The target was a HicB family antitoxin from a type II toxin-antitoxin system of Aphanizomenonaceae, possibly one domain of the full protein. The site spanned the face of a helix, the neighbouring strands and the loops beside them. The binder was a helical minibinder of 64 residues. Every structure and outcome described here was computed, and none was confirmed by experiment.

Target sequence: MLSLEYYLSLKYPMSIYPEEDGGYTVMIPDLPGCMIQGDNLEEAIENINEARELWIETVYCSGKQQIHTKTYQRWFSLDMRKLAINQALSKRNEVELIKDENTGLKMENERLKIEVEKLRMEMVYKRS

Starting binder: MPNLSPEVVEENLKMLARGEIPEEFKKMRKLSPETQFELFKIYGKTPEGKRWFLAFGISRYLQQ

In the starting model, the binder's third helix laid F37 and F40 on the target's strands. Its fourth helix ran along a target helix, presenting K50, L54, I58, Y61 and L62. This was the first working design.

## Design 1: positions 44, 58 and 62

Editing G to S at position 44, I to R at 58 and L to N at 62 sharply reduced predicted binding. Binder I58 had rested on the target's W55 and T58, and L62 on its V59, S62 and Q65, while G44 only grazed its Q37. The variant could not be placed reliably, perhaps because charged and polar groups suited this largely nonpolar patch poorly.

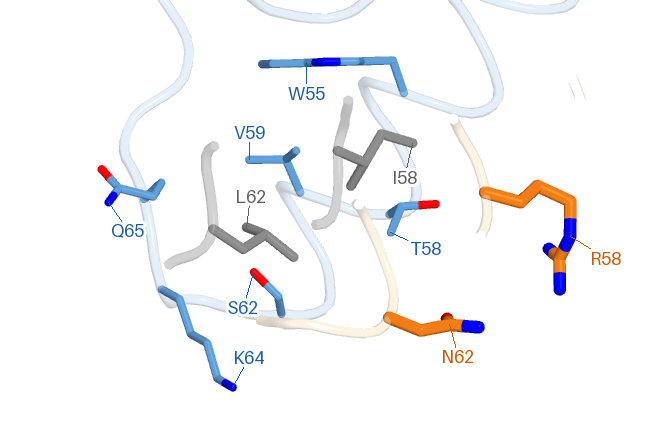
I to R at 58 and L to N at 62, overlaid on the earlier pose near target W55, T58 and V59, with old side chains gray, new ones orange and target residues blue. Throughout, dashed lines are the polar contacts of just the one model drawn; only those that persist from model to model count as bonds in the text.

## Design 2: positions 37, 62 and 64

With F to L at position 37, L to V at 62 and Q to K at 64, predicted affinity fell steeply. No dependable pose emerged. The smaller side chains may have fallen short of the target's T25 and V59, which binder F37 and L62 had reached. Binder Q64 had hydrogen-bonded to target Q65 through its backbone, which lysine could in principle also do.

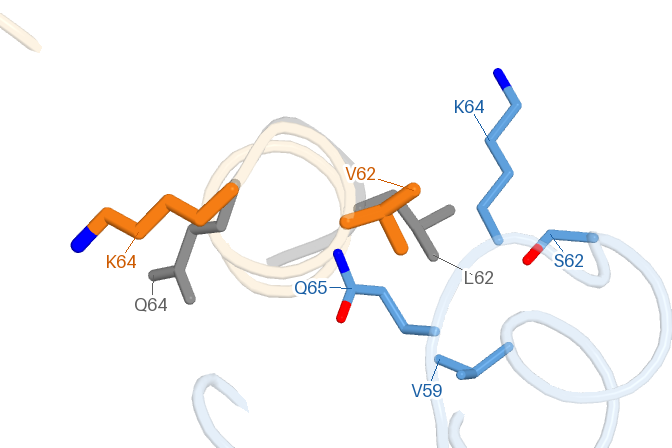
L to V at 62 and Q to K at 64, with target V59, S62, K64 and Q65.

## Design 3: positions 40 and 58

F to Y at position 40 and I to T at 58 gave a far poorer predicted binder. Its placement was uncertain. Binder F40 had covered the target's T25, M35, I36 and Q37, and I58 had lain against its W55. Each edit brought a hydroxyl to a nonpolar contact, which can be costly without a hydrogen-bond partner.

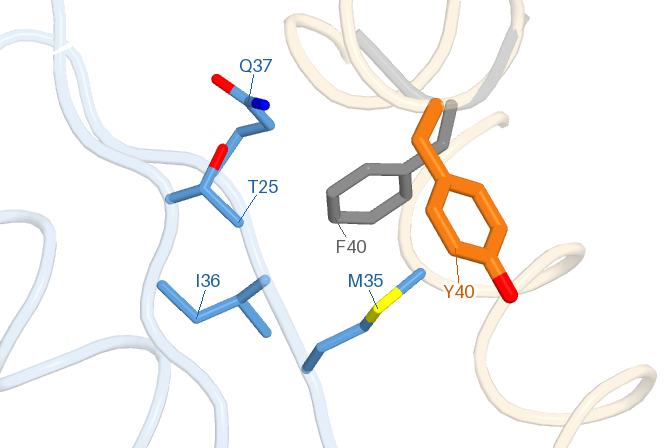
F to Y at 40, overlaid on the earlier pose beside target T25, M35, I36 and Q37.

## Design 4: positions 62 and 64

The pairing of L to R at position 62 with Q to K at 64 came out far behind in the prediction. No trustworthy arrangement was found. The edits removed the leucine that had met target V59 and added positive charge near target K64, and either effect could have contributed.

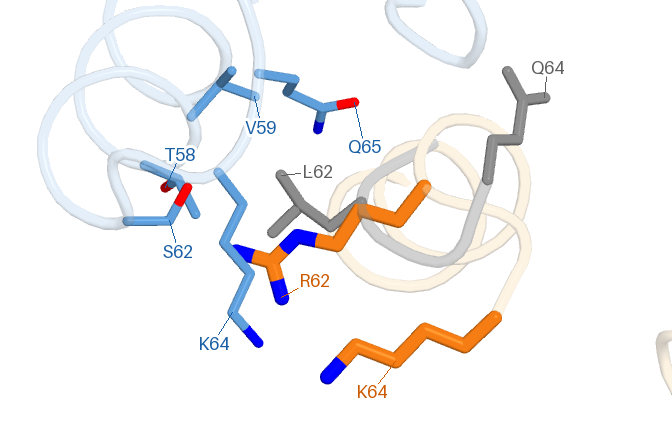
L to R at 62 and Q to K at 64, with target V59, S62, K64 and Q65.

## Design 5: positions 40 and 58

Predicted binding dropped heavily after F to L at position 40 and I to M at 58. The new contacts could not be established. Both replacements were hydrophobic, so shape probably mattered too: leucine offered the target's strands no flat ring, and methionine was more flexible than the branched isoleucine that had met target W55.

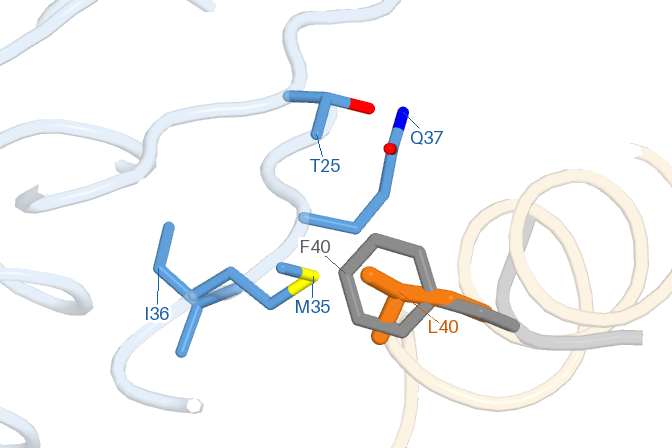
F to L at 40, with target T25, M35, I36 and Q37.

## Design 6: position 40

A single edit, F to W at position 40, improved predicted binding. Tryptophan kept the contacts with target T25, M35, I36 and Q37, and added a hydrogen bond to T25 and a backbone hydrogen bond to Q37. The pose shifted, and binder K50 came against target I36. A broad ring with a hydrogen-bond donor appeared to suit this partly polar surface. This became the working design.

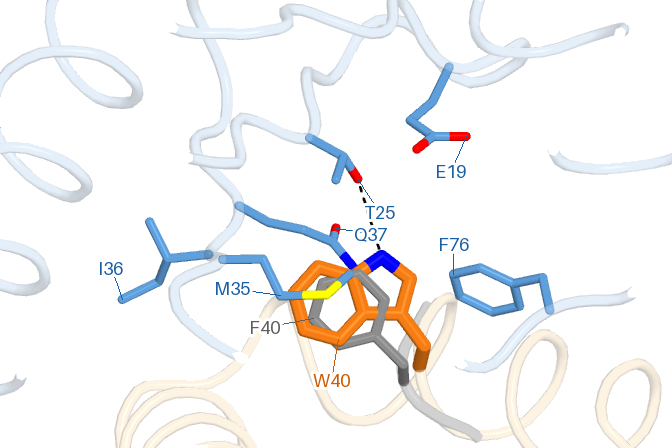
F to W at 40, with the old binder overlaid on the new pose near target T25, M35, I36 and Q37.

## Design 7: positions 40, 45 and 61

W to Y at position 40, K to Q at 45 and Y to S at 61 scored far below the working design in the prediction. The model could not settle on a pose. Besides replacing the tryptophan, the edits removed the charge behind binder K45's salt bridge to target D21. They also took away the ring of binder Y61, which had touched target P32, W55, V59 and Q65. Any of these losses could have been responsible.

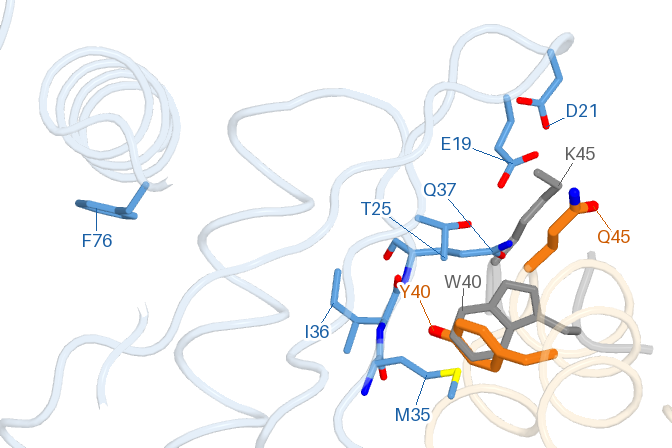
W to Y at 40 and K to Q at 45, with target D21, T25, M35 and Q37.

## Design 8: positions 53, 58 and 61

Predicted affinity fell a long way with F to L at position 53, I to E at 58 and Y to F at 61. The complex was too uncertain to inspect. Binder F53 had made no consistent target contact, and position 61 kept its ring. The likeliest cause was a carboxylate, expensive to bury, where isoleucine had met target W55 and T58.

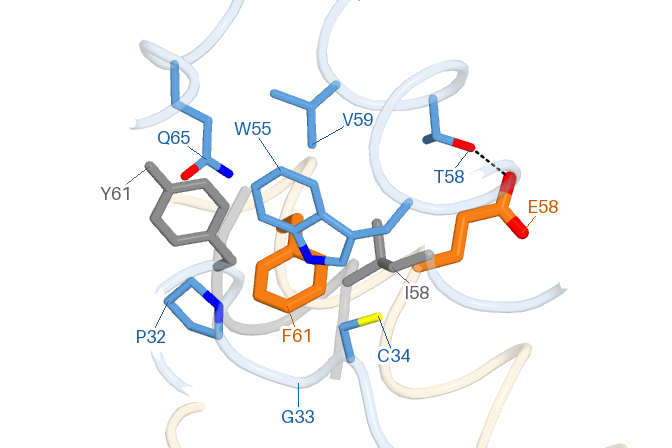
Y to F at 61 and I to E at 58, with target P32, W55, T58 and V59.

## Design 9: positions 9, 40 and 61

V to F at position 9, W to F at 40 and Y to F at 61 made a much better predicted binder. The pose shifted and the binder's first helix joined the interface. Its F9 brushed target L54, its L13 lay against that same residue, and its A17 formed a backbone-to-backbone hydrogen bond with target S62.

Binder F40 kept its strand contacts without tryptophan's hydrogen bonds. F61 retained the tyrosine's ring contacts and backbone bond to target Q65, but lost the hydrogen bond to the backbone of Q66. Binder K45's salt bridge also disappeared. The wider interface may have outweighed these losses, though no edit was isolated. All three were carried into the working design.

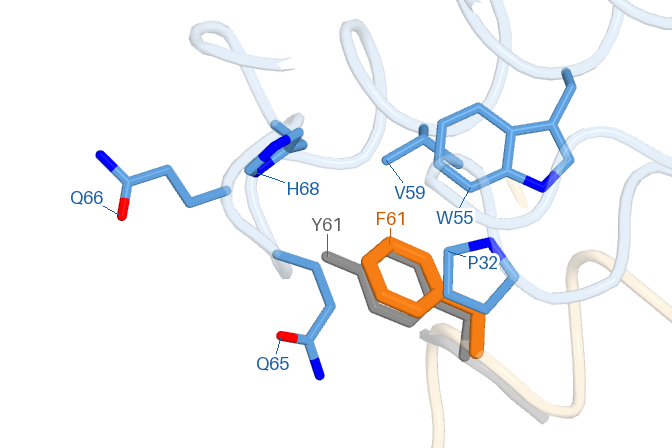
Y to F at 61, with target P32, W55, V59, Q65 and Q66.

## Design 10: positions 9 and 11

Returning F to V at position 9, together with E to K at 11, greatly reduced predicted binding. Neither new residue held a steady target contact. Binder L13 left target L54, A17 lost its bond to target S62, and K50 left target I36. This suggested that F9 helped seat the first helix despite its light contact, although the charge reversal at 11 could also have mattered.

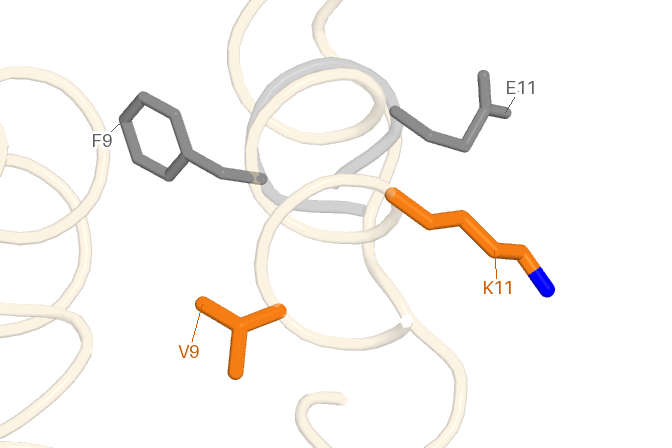
F to V at 9 and E to K at 11, with the old binder overlaid on the new pose and no target residue close enough to draw.

## Design 11: positions 17 and 54

The design with A to S at position 17 and L to Y at 54 came out behind in the prediction. Binder S17 kept the backbone bond to target S62. Y54 kept the leucine's contacts with target A51 and L54, reached I36 and E50, and hydrogen-bonded to E50 and the backbone of N47.

Binder F9 sat more firmly on target L54, K45 formed a salt bridge with target D39, and K50 traded its contact with target I36 for a hydrogen bond to N47. However, binder L62 lost its hold on target V59 and S62. The bulkier tyrosine may have nudged the helix out of place, so that extra contacts did not give a better fit.

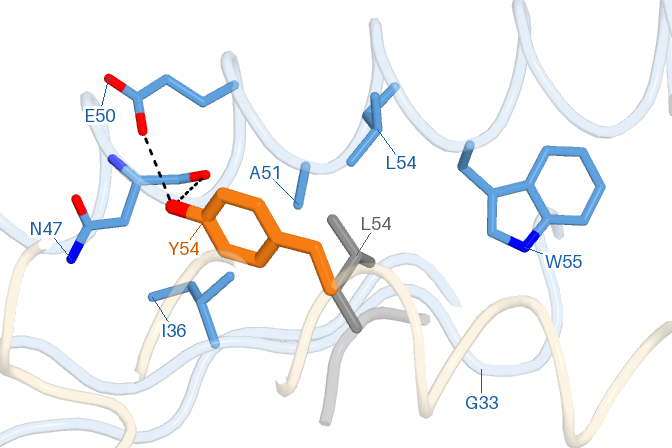
L to Y at 54, with target I36, N47, E50, A51 and L54.

## Design 12: position 12

N to H at position 12 left predicted binding essentially unchanged. Neither side chain touched the target consistently, which probably explained the indifference. The edit was not kept.

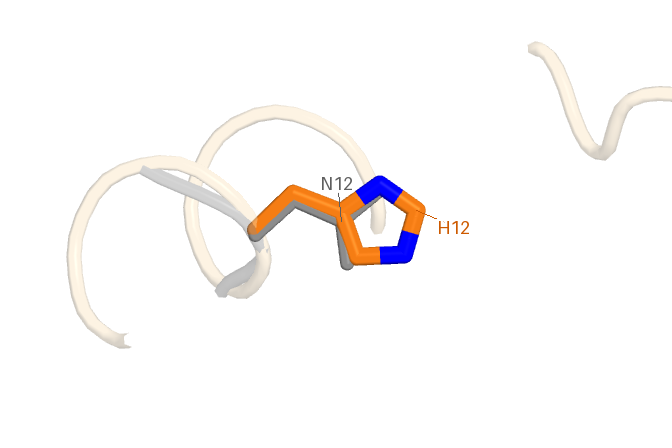
N to H at 12, with no target residue close enough to draw.

## Design 13: positions 19, 57 and 62

G to Q at position 19, G to Y at 57 and L to P at 62 sent predicted affinity sharply down. No reliable pose remained. Binder G19 had skimmed target S62 and K64, and G57 had skimmed target P32 and G33, so there may have been little room for side chains. Proline also removed the leucine against target V59 and could have distorted the binder's helix.

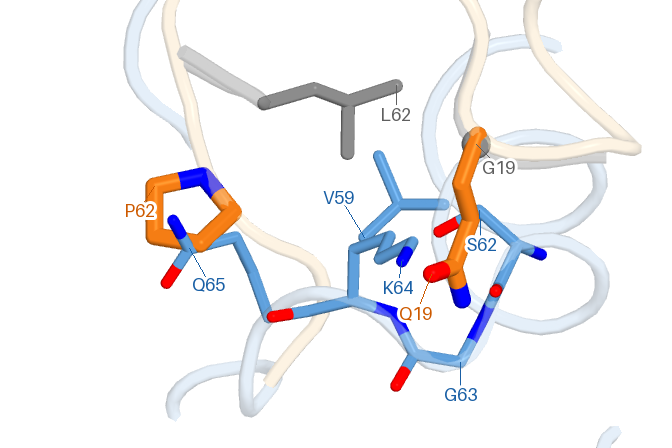
L to P at 62 and G to Q at 19, overlaid on the earlier pose near target V59, S62 and K64.

## Design 14: positions 61 and 62

F to I at position 61 with L to M at 62 yielded a much poorer predicted binder. Binder I61 still met target W55, V59 and Q65 and kept the backbone bond, but no longer reached P32. M62 lost target V59 and only grazed S62 and Q65. Binder K50's contact with target I36 and Q64's backbone bond to target Q65 also vanished. The ring and leucine apparently filled this end of the site better.

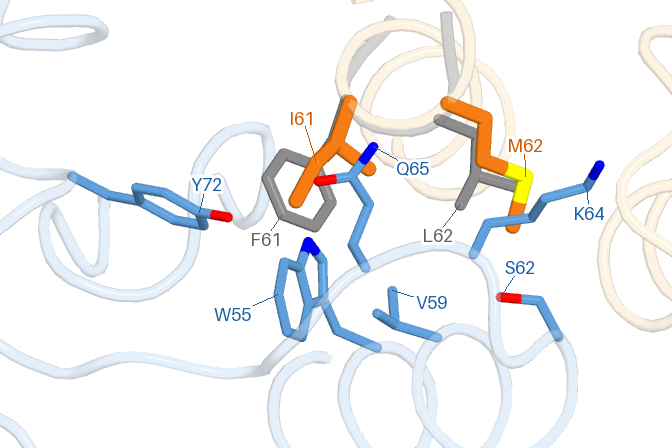
F to I at 61 and L to M at 62, with the old binder overlaid on the new pose near target W55, V59, S62 and Q65.

## Design 15: positions 17, 19 and 58

After A to E at position 17, G to T at 19 and I to F at 58, the design scored far below the working design in the prediction. Its position on the target was unresolved. Binder A17 and G19 had lain close to target S62, and I58 against target W55 and T58. Every edit added bulk, so crowding was a plausible cause.

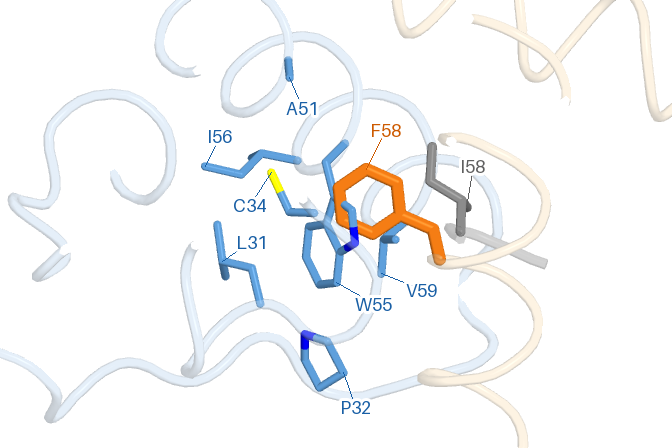
I to F at 58, overlaid on the earlier pose near target P32, A51, W55 and V59.

## Design 16: positions 27 and 50

Predicted affinity rose with K to E at position 27 and K to R at 50. In the working design, binder K50 had lain against target I36 and N47. Arginine kept the N47 contact and formed a salt bridge with target E43, a pairing that lysine had made in the starting model. Binder K41 gained contact with target Q37, while L13 lost target L54.

Position 27 made no steady contact before or after, so arginine's charged tip was the more likely contributor, though it was not tested alone. Both edits were kept.

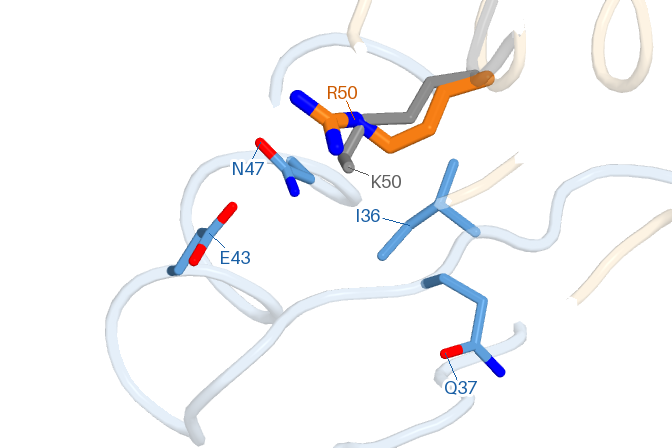
K to R at 50, with the old binder overlaid on the new pose near target I36, Q37, E43 and N47.

## What the predictions favored

Design 16 was the best overall, with a confidently modelled interface and far better predicted binding than the start. Its net edits were V to F at position 9, K to E at 27, K to R at 50 and Y to F at 61.

Final binder: MPNLSPEVFEENLKMLARGEIPEEFKEMRKLSPETQFELFKIYGKTPEGRRWFLAFGISRFLQQ

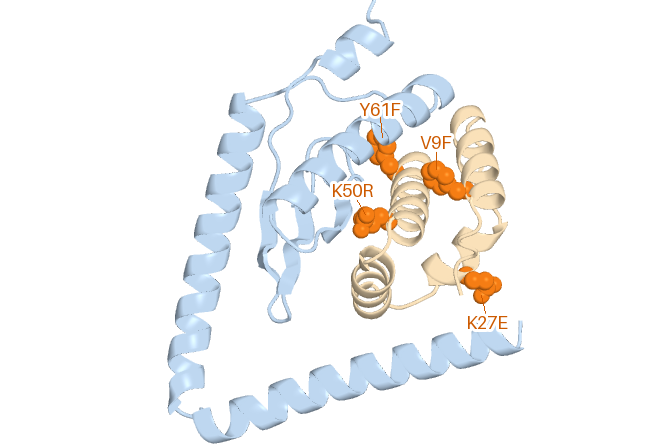
The final complex, with the target pale blue, the binder pale orange and side chains that differ from the start as orange spheres.

The predictions favored a closely fitted hydrophobic row on the binder's fourth helix. Leucine at 54 met target A51 and L54, isoleucine at 58 met W55 and T58, an aromatic ring at 61 spanned P32, W55, V59 and Q65, and leucine at 62 met V59 and S62. Position 40 was best served by phenylalanine or tryptophan over the target's strands, with binder F37 alongside on target M35.

Around that core, the favored design paired binder R50 with target E43 and binder K41 with target E19. Binder E38 and I42 touched target I114 and K118. Phenylalanine at 9 seemed to help hold the backbone of binder A17 against target S62.

The predictions argued against replacing I58 or L62, even with other hydrophobic residues, against losing the ring at 40 or 61, and against adding bulk at 54 or at glycines 19 and 57. These warnings came from combined edits, so each position's share remained uncertain.